# Side-chain replacements in a minibinder for an AraC effector-binding domain

The target was an AraC effector-binding domain-containing protein from Hyphomicrobiales.

Target sequence: MSDFELVSMSPRPYAYVSRSCTLPQISGAMAASFEALSEALSKARVLPAGPPLAHYREIGDGKVTFDAGFPISEDQFLALRGSGLGLGATAAGQAIKALHIGAYERLSDTYAAVLDEMRTRGLDATDDMWESYLSPPGTPPNETATEVLWPVRGTA

Starting binder: SSEAEEKEYADVLFLAILRLNPGTLHLSKEAQAAYIEEELSKPNSLEELKAALKELKAIVSGYYKEIAKGAVGGVRARRRYDGIPNDDD

Predicted complex (target, then binder):
């Protein structure tokens, strides 16, 4: 079971590659986006400021738009202007934070629990969701940690 | 020389990808810097660098494929919240 917290997010700069795709395409598209981003940051000699992250935005009836990204410093943000990479900030404001311990394929269980928690707290979801991948390669699936942040409204 | 050029290229890519090794990005900046400095200090032949580069690229590629397996879960959850059916596989 995942632990939940209501947290206040502070924006952080990040660099990203965006893709739009269908749901059956999303795993392949996301892997390719991280590879493209990693190649670009490598060539720019940028050391990311933290673990990789994904931002799911614009989830429509037939298409999903997402960003594969790495947090970066403000100096790196400025240095990457004109590089062709997406440059932005992570979300600010309130979110439900859930720590998923388990295989990536089981993230749907954590999201189901987040939806139940939102209902219990009387919170409304925003249009975006964030994942941060906290475990290094080779971590056993049952020990792998993924942080889910789902921004919410109505918490005043 | 093509061999010398190839080694220099392998060195550059190895160092660049080493900075993006997902296995270290969860560490403090100090621990990352120490790891990178240690790897840079190792003597390597051209064949050792080629092997290390191949291994590092495989680790990075495999890691992104693994984390991407989770992407479906978040999208399906958002569609459920919006009242959009998730009957497609």

Nothing was measured in the laboratory; every structure and every effect on binding was computed.

## Round 1: Leu25 to Val and Gly70 to Ile

As long as Leu25 to Val and Gly70 to Ile were included, the binder was predicted to underperform the starting design. Val25 settled against the target's Gly50 and Pro51, and Ile70 reached its Tyr104, Leu107 and Tyr133. However, the binder shifted, and its Glu66 and Ile67 lost contact with Tyr104.

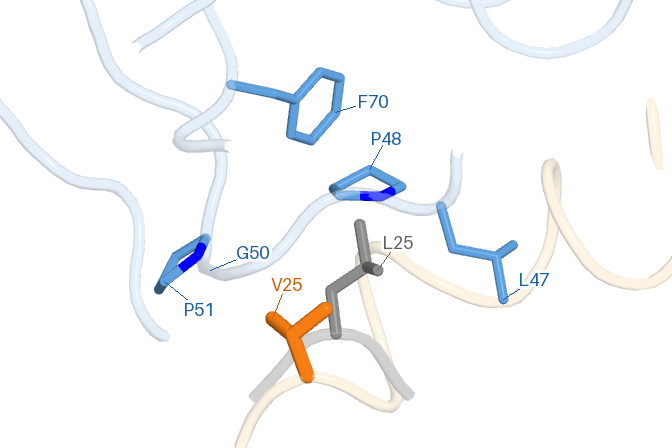
Leu25 to Val near target Gly50 and Pro51, with the old side chain gray, the new one orange and target residues blue. Here and below, any dashes link polar atoms that lie close in one sampled model; a bond that most other predictions lack is treated as absent in the text.

## Round 2: Arg78 to Thr

For the binder carrying Arg78 to Thr, modelled association was disfavored relative to the starting design. In helix 4, arginine had formed a salt bridge with target Asp127 and a hydrogen bond to the Thr126 backbone. Threonine, uncharged and probably too short to reach either, touched only target Trp150.

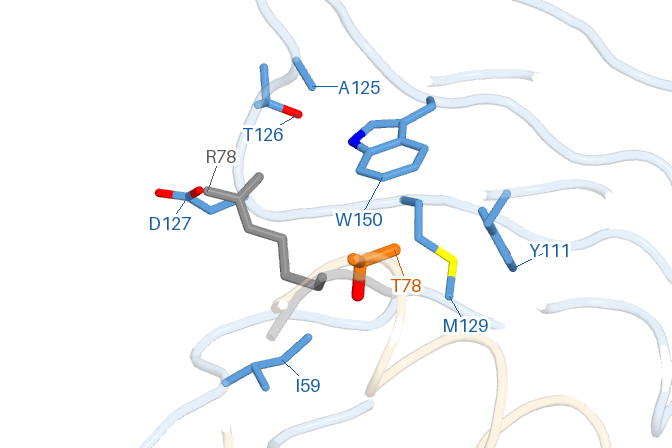
Arg78 to Thr beside target Thr126, Asp127 and Trp150.

## Round 3: Tyr63 to Val and Glu66 to Trp

Tyr63 to Val and Glu66 to Trp were evaluated together, and the prediction was strongly unfavorable. In helix 3, Tyr63 had rested against target Pro52, Pro136 and Pro137, and Glu66 against target Tyr104. The variant could not be placed reliably, perhaps because valine lacks the flat ring that suits prolines.

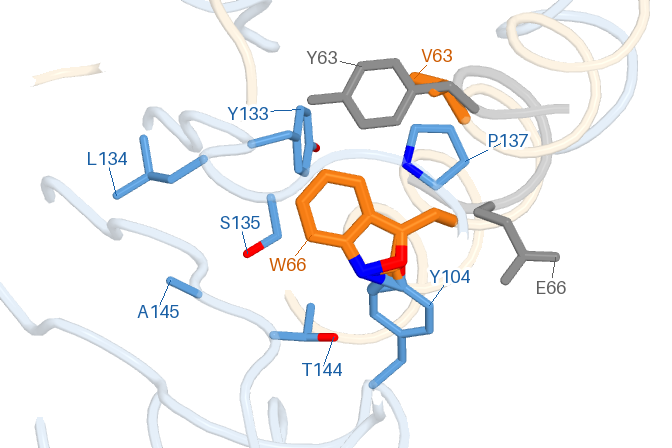
Tyr63 to Val and Glu66 to Trp near target Tyr104, Ser135 and Pro137.

## Round 4: Tyr64 to Arg and Lys69 to Met

For the variant with Tyr64 to Arg and Lys69 to Met, predicted affinity fell far below that of the start. Tyr64 had covered target Phe34, Glu35 and Ser38, while Lys69 had paired with target Glu105. Losing either the ring or the salt bridge could have mattered, but no dependable complex emerged.

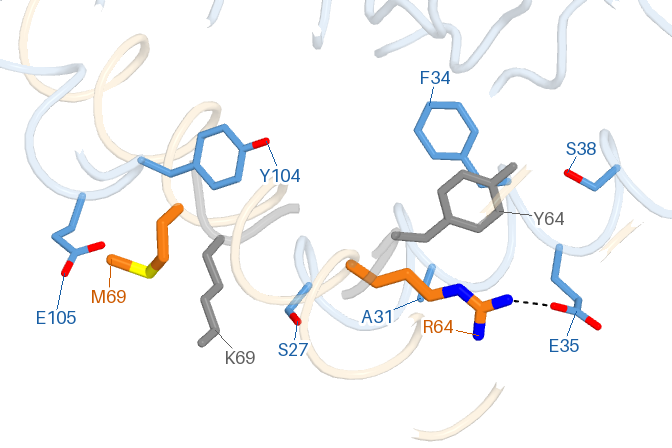
Tyr64 to Arg and Lys69 to Met near target Phe34, Glu35 and Glu105.

## Round 5: Ala16 to Val and Gly23 to Arg

The model's output for Ala16 to Val with Gly23 to Arg was essentially unaltered binding, so neither was kept. Val16 made no lasting contact, and Arg23 met target Pro137. The binder shifted, and gains along helix 1 apparently balanced losses along helix 3.

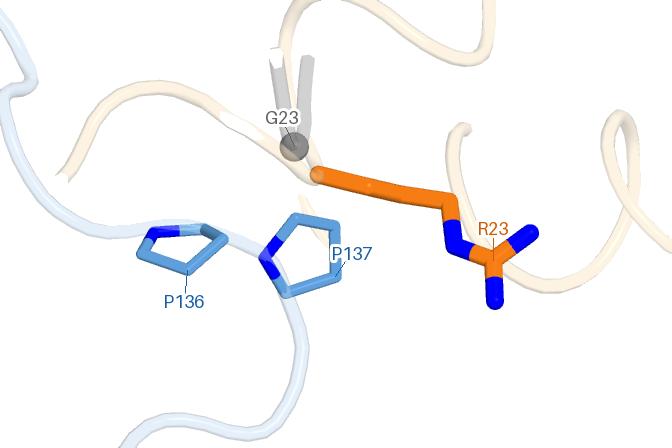
Gly23 to Arg beside target Pro136 and Pro137.

## Round 6: Arg19 to Val

Arg19 to Val, compared with the starting design, was predicted to preserve affinity and was not retained. Arginine had only grazed target Pro48, and valine only grazed target Pro137, suggesting that this helix 1 position contributed little here.

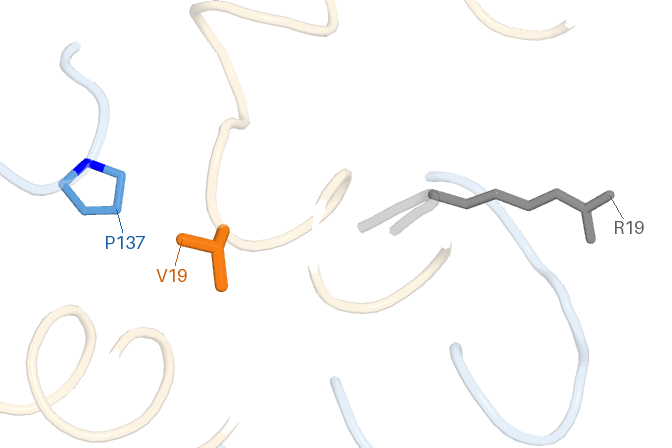
Arg19 to Val near target Pro137, with the old binder overlaid on the new pose.

## Round 7: Tyr81 to His

With Tyr81 to His included, the binder was expected to track the starting design closely, and the start was kept. Histidine still lay against target Leu115 but lost the hydrogen bond to the Ala125 backbone, which therefore seemed dispensable.

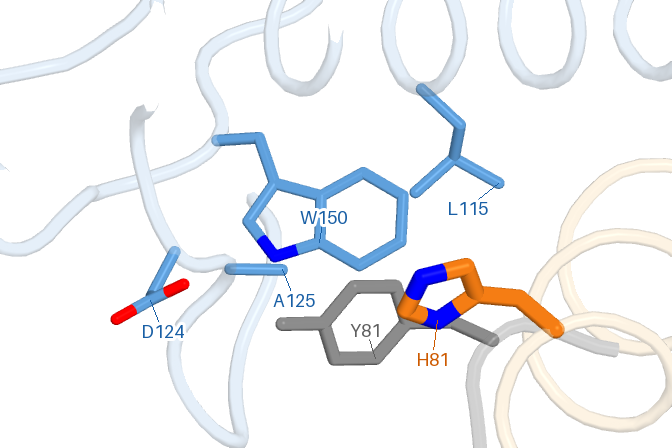
Tyr81 to His beside target Leu115 and Ala125.

## Round 8: Tyr64 to Asn and Asp82 to His

For the binder carrying Tyr64 to Asn and Asp82 to His, computed association was strongly disfavored. Asn64 hydrogen-bonded to target Glu35 but no longer reached Ser38. His82 bonded to target Asp127, which lost its salt bridge with binder Arg78. The new hydrogen bonds apparently could not repay those losses.

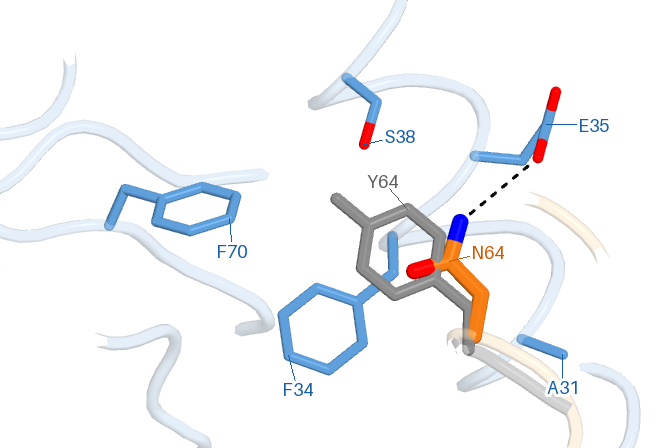
Tyr64 to Asn beside target Phe34, Glu35 and Ser38.

## Round 9: Ile67 to Tyr and Val75 to Arg

Ile67 to Tyr and Val75 to Arg were assessed jointly, and the computed verdict was strongly unfavorable. Ile67 had nestled among target Phe34, Tyr104 and Tyr133, and Val75 among target Leu23, Tyr56 and Val64. Larger, more polar residues plausibly fitted these hydrophobic sites poorly, though the variant's placement was too uncertain to tell.

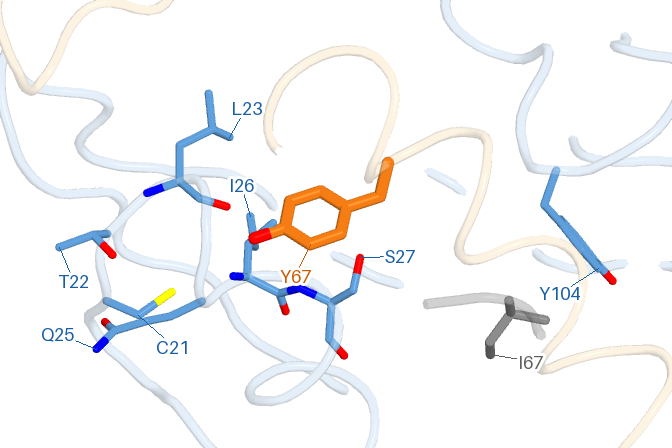
Ile67 to Tyr, overlaid on the earlier design's pose, with target Leu23, Ile26 and Tyr104.

## Round 10: Lys69 to Ala and Tyr81 to Gln

For the variant with Lys69 to Ala and Tyr81 to Gln, predicted affinity fell. Ala69 gave up the salt bridge with target Glu105, and Gln81 the hydrogen bond to target Ala125. Since that bond had seemed dispensable in round 7, the lost charge or ring was a likelier cause.

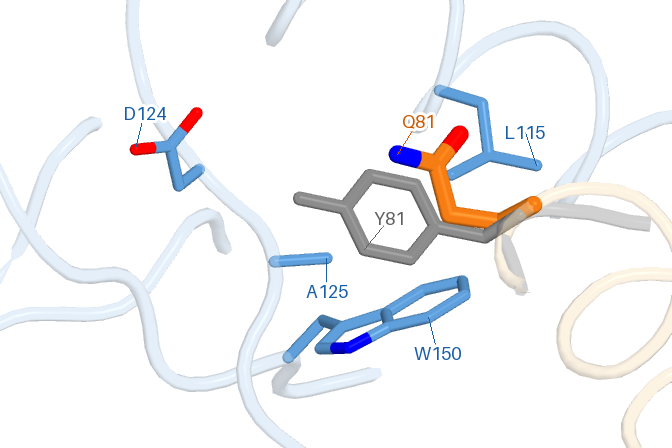
Tyr81 to Gln beside target Leu115 and Ala125.

## Round 11: Gly70 to Leu

The model's output for Gly70 to Leu was impaired binding. Leucine reached from the end of helix 3 to target Tyr104, Leu107 and Tyr133, but binder Glu66 and Ile67 left Tyr104, as in round 1. The added bulk seemed to cost more than its hydrophobic contacts returned.

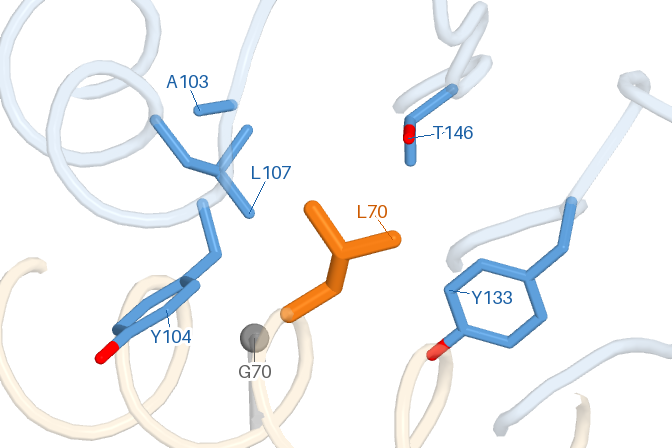
Gly70 to Leu among target Tyr104, Leu107 and Tyr133.

## Round 12: Ala16 to Tyr and Arg79 to Asn

Ala16 to Tyr with Arg79 to Asn was predicted to enhance affinity over the start, and this became the best design so far. Local contacts did not explain it: Tyr16 had no stable partner, and Asn79 lost hydrogen bonds to the backbone of target Gly60 and Asp61. The benefit may have come from a shift that brought binder Phe14 onto target Ser42 and Val46, and binder Leu18 onto target Ser38.

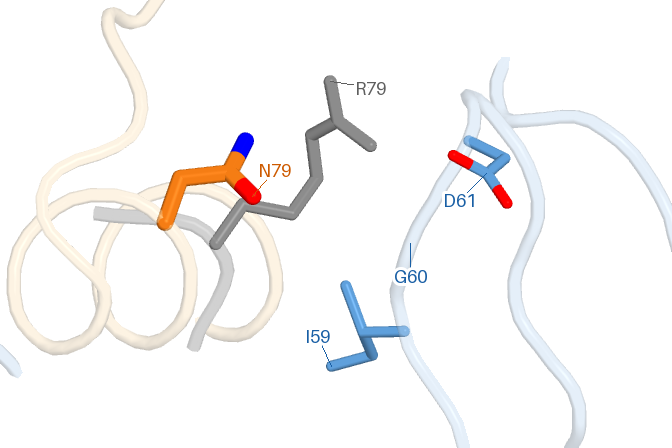
Arg79 to Asn near target Ile59, Gly60 and Asp61.

## Round 13: Lys57 to His and Arg78 to Trp

As long as Lys57 to His and Arg78 to Trp were included, the binder was predicted to fall far short of the best design so far. His57 lost salt bridges to target Glu35 and Glu39. Trp78 lay against target Met129 and Trp150 but could not pair with the charge of Asp127. Packing seemed a poor substitute for these ion pairs.

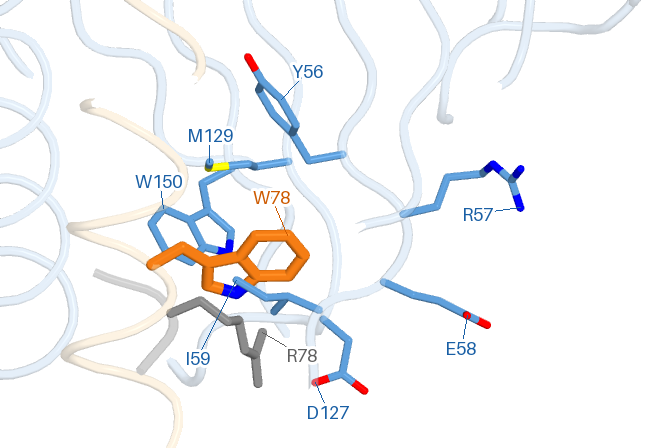
Arg78 to Trp beside target Asp127, Met129 and Trp150.

## Round 14: Tyr63 to Phe and Gly70 to Val

For the binder carrying Tyr63 to Phe and Gly70 to Val, modelled association was strongly disfavored relative to the best design so far. Lacking a hydroxyl, Phe63 lost the hydrogen bond to the target's Ser135 backbone. Val70 put a branched, nonpolar group against target Tyr104 and the charged Glu131. Either change could have been responsible.

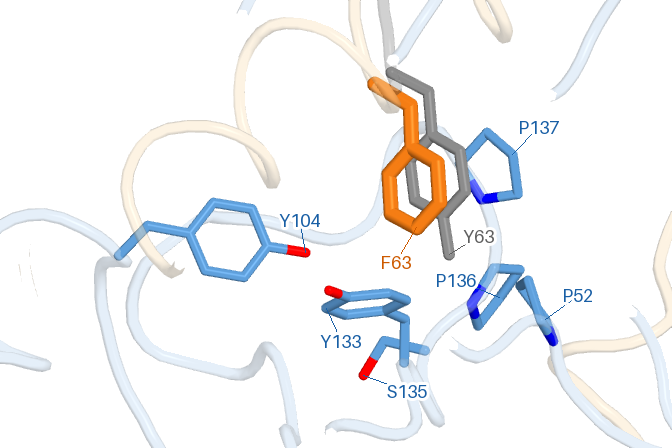
Tyr63 to Phe beside target Ser135, Pro136 and Pro137.

## Round 15: Val72 to Gly

Val72 to Gly was evaluated alone, and the prediction was neutral, so valine stayed. This loop residue had only brushed target Leu23, whereas the glycine backbone hydrogen-bonded to target Tyr56. The binder also shifted, apparently trading helix 1 contacts for helix 3 contacts.

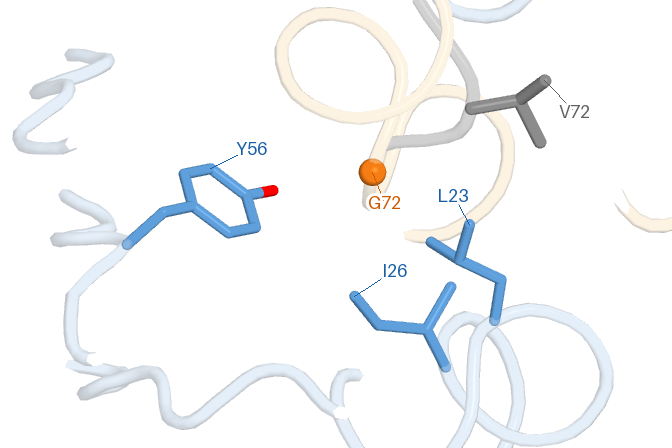
Val72 to Gly near target Leu23, Ile26 and Tyr56.

## Round 16: Pro22 to Ile

For the Pro22 to Ile variant, predicted affinity rose, making it the best design so far. Proline had scarcely reached target Phe70, while isoleucine packed against its ring, and neighboring binder Asn21 met target Leu47. A larger hydrophobic residue probably suited this patch, and removing proline may also have steadied helix 1.

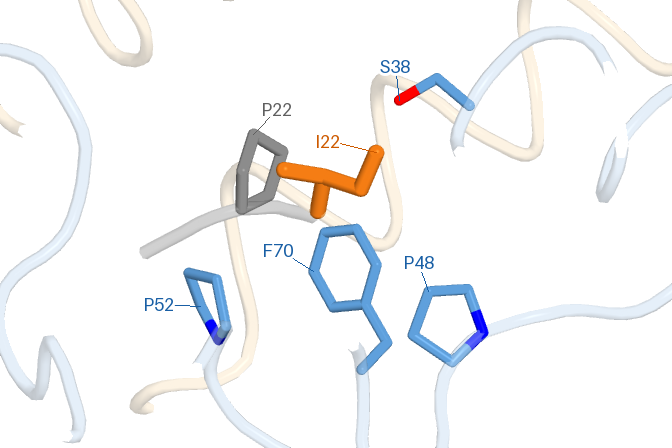
Pro22 to Ile beside target Pro52 and Phe70.

## Round 17: Gly70 to His

The model's output for Gly70 to His was about the same binding as the best design so far, and glycine stayed. Like leucine, histidine displaced binder Glu66 and Ile67 from target Tyr104. It also hydrogen-bonded to target Thr146, which may have offset the cost of its bulk.

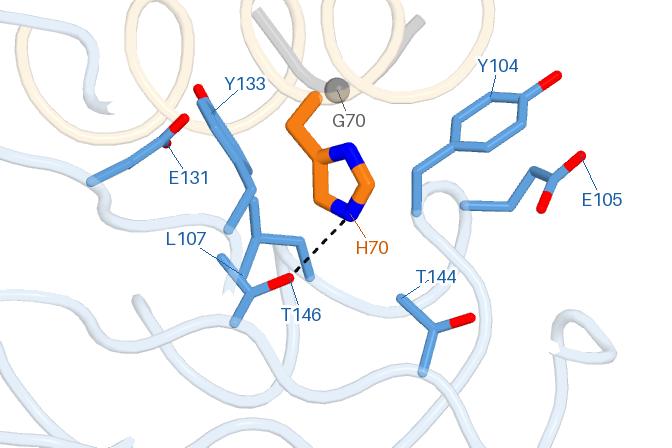
Gly70 to His among target Tyr104, Tyr133 and Thr146.

## Round 18: Leu15 to Ala and Val72 to Gly

Leu15 to Ala with Val72 to Gly, compared with the best design so far, was predicted to enhance affinity, and both were kept. Position 15 only skimmed target Ser42 before and after. Gly72 again bonded to target Tyr56, and binder Arg76 gained a hydrogen bond to the target's Leu23 backbone. Because Gly72 had been neutral in round 15, the gain might have come from Ala15, the presence of Ile22, or the combination.

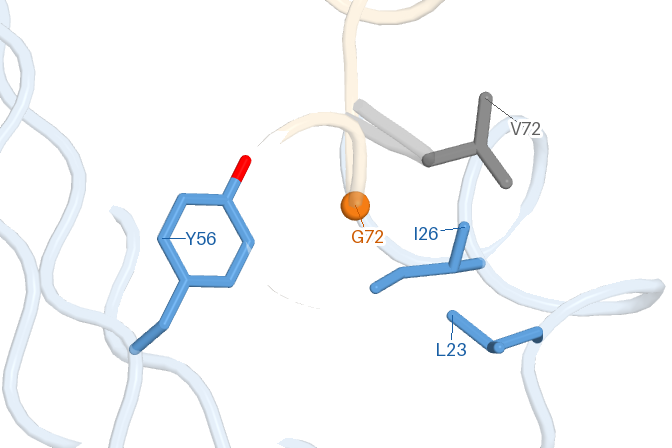
Val72 to Gly beside target Leu23, Ile26 and Tyr56.

## The resulting design

The best design overall came from round 18 and was predicted to bind far better than the start. It carried Leu15 to Ala, Ala16 to Tyr, Pro22 to Ile, Val72 to Gly and Arg79 to Asn.

Final binder: SSEAEEKEYADVLFAYILRLNIGTLHLSKEAQAAYIEEELSKPNSLEELKAALKELKAIVSGYYKEIAKGAGGGVRARNRYDGIPNDDD

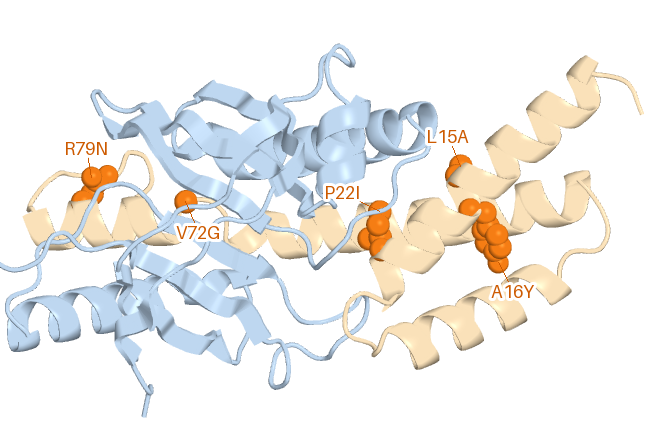
The final complex, with the target pale blue, the binder pale orange and side chains that differ from the start as orange spheres.

## What this target wants from a binder

The predictions favored a hydrophobic face on helix 1, with Phe14 and Leu18 against the target's Ser42 and Leu47, and Ile22 against its Phe70. On helix 3, they favored keeping Tyr63 by the target's prolines and Ser135, Tyr64 by its Phe34, and Ile67 by its Tyr104 and Tyr133, although these positions were changed only in paired replacements. Beyond that helix, the best design placed Gly72 by target Tyr56, a compact Val75 by target Leu23, and a long, positive Arg78 by target Asp127.

The predictions disfavored giving up Arg78 or putting aliphatic side chains at binder position 70, where only histidine matched glycine among those tried. Binder positions 19 and 81 tolerated valine and histidine, respectively. Extra contacts from a new side chain did not ensure better predicted binding, especially when its neighbors lost theirs.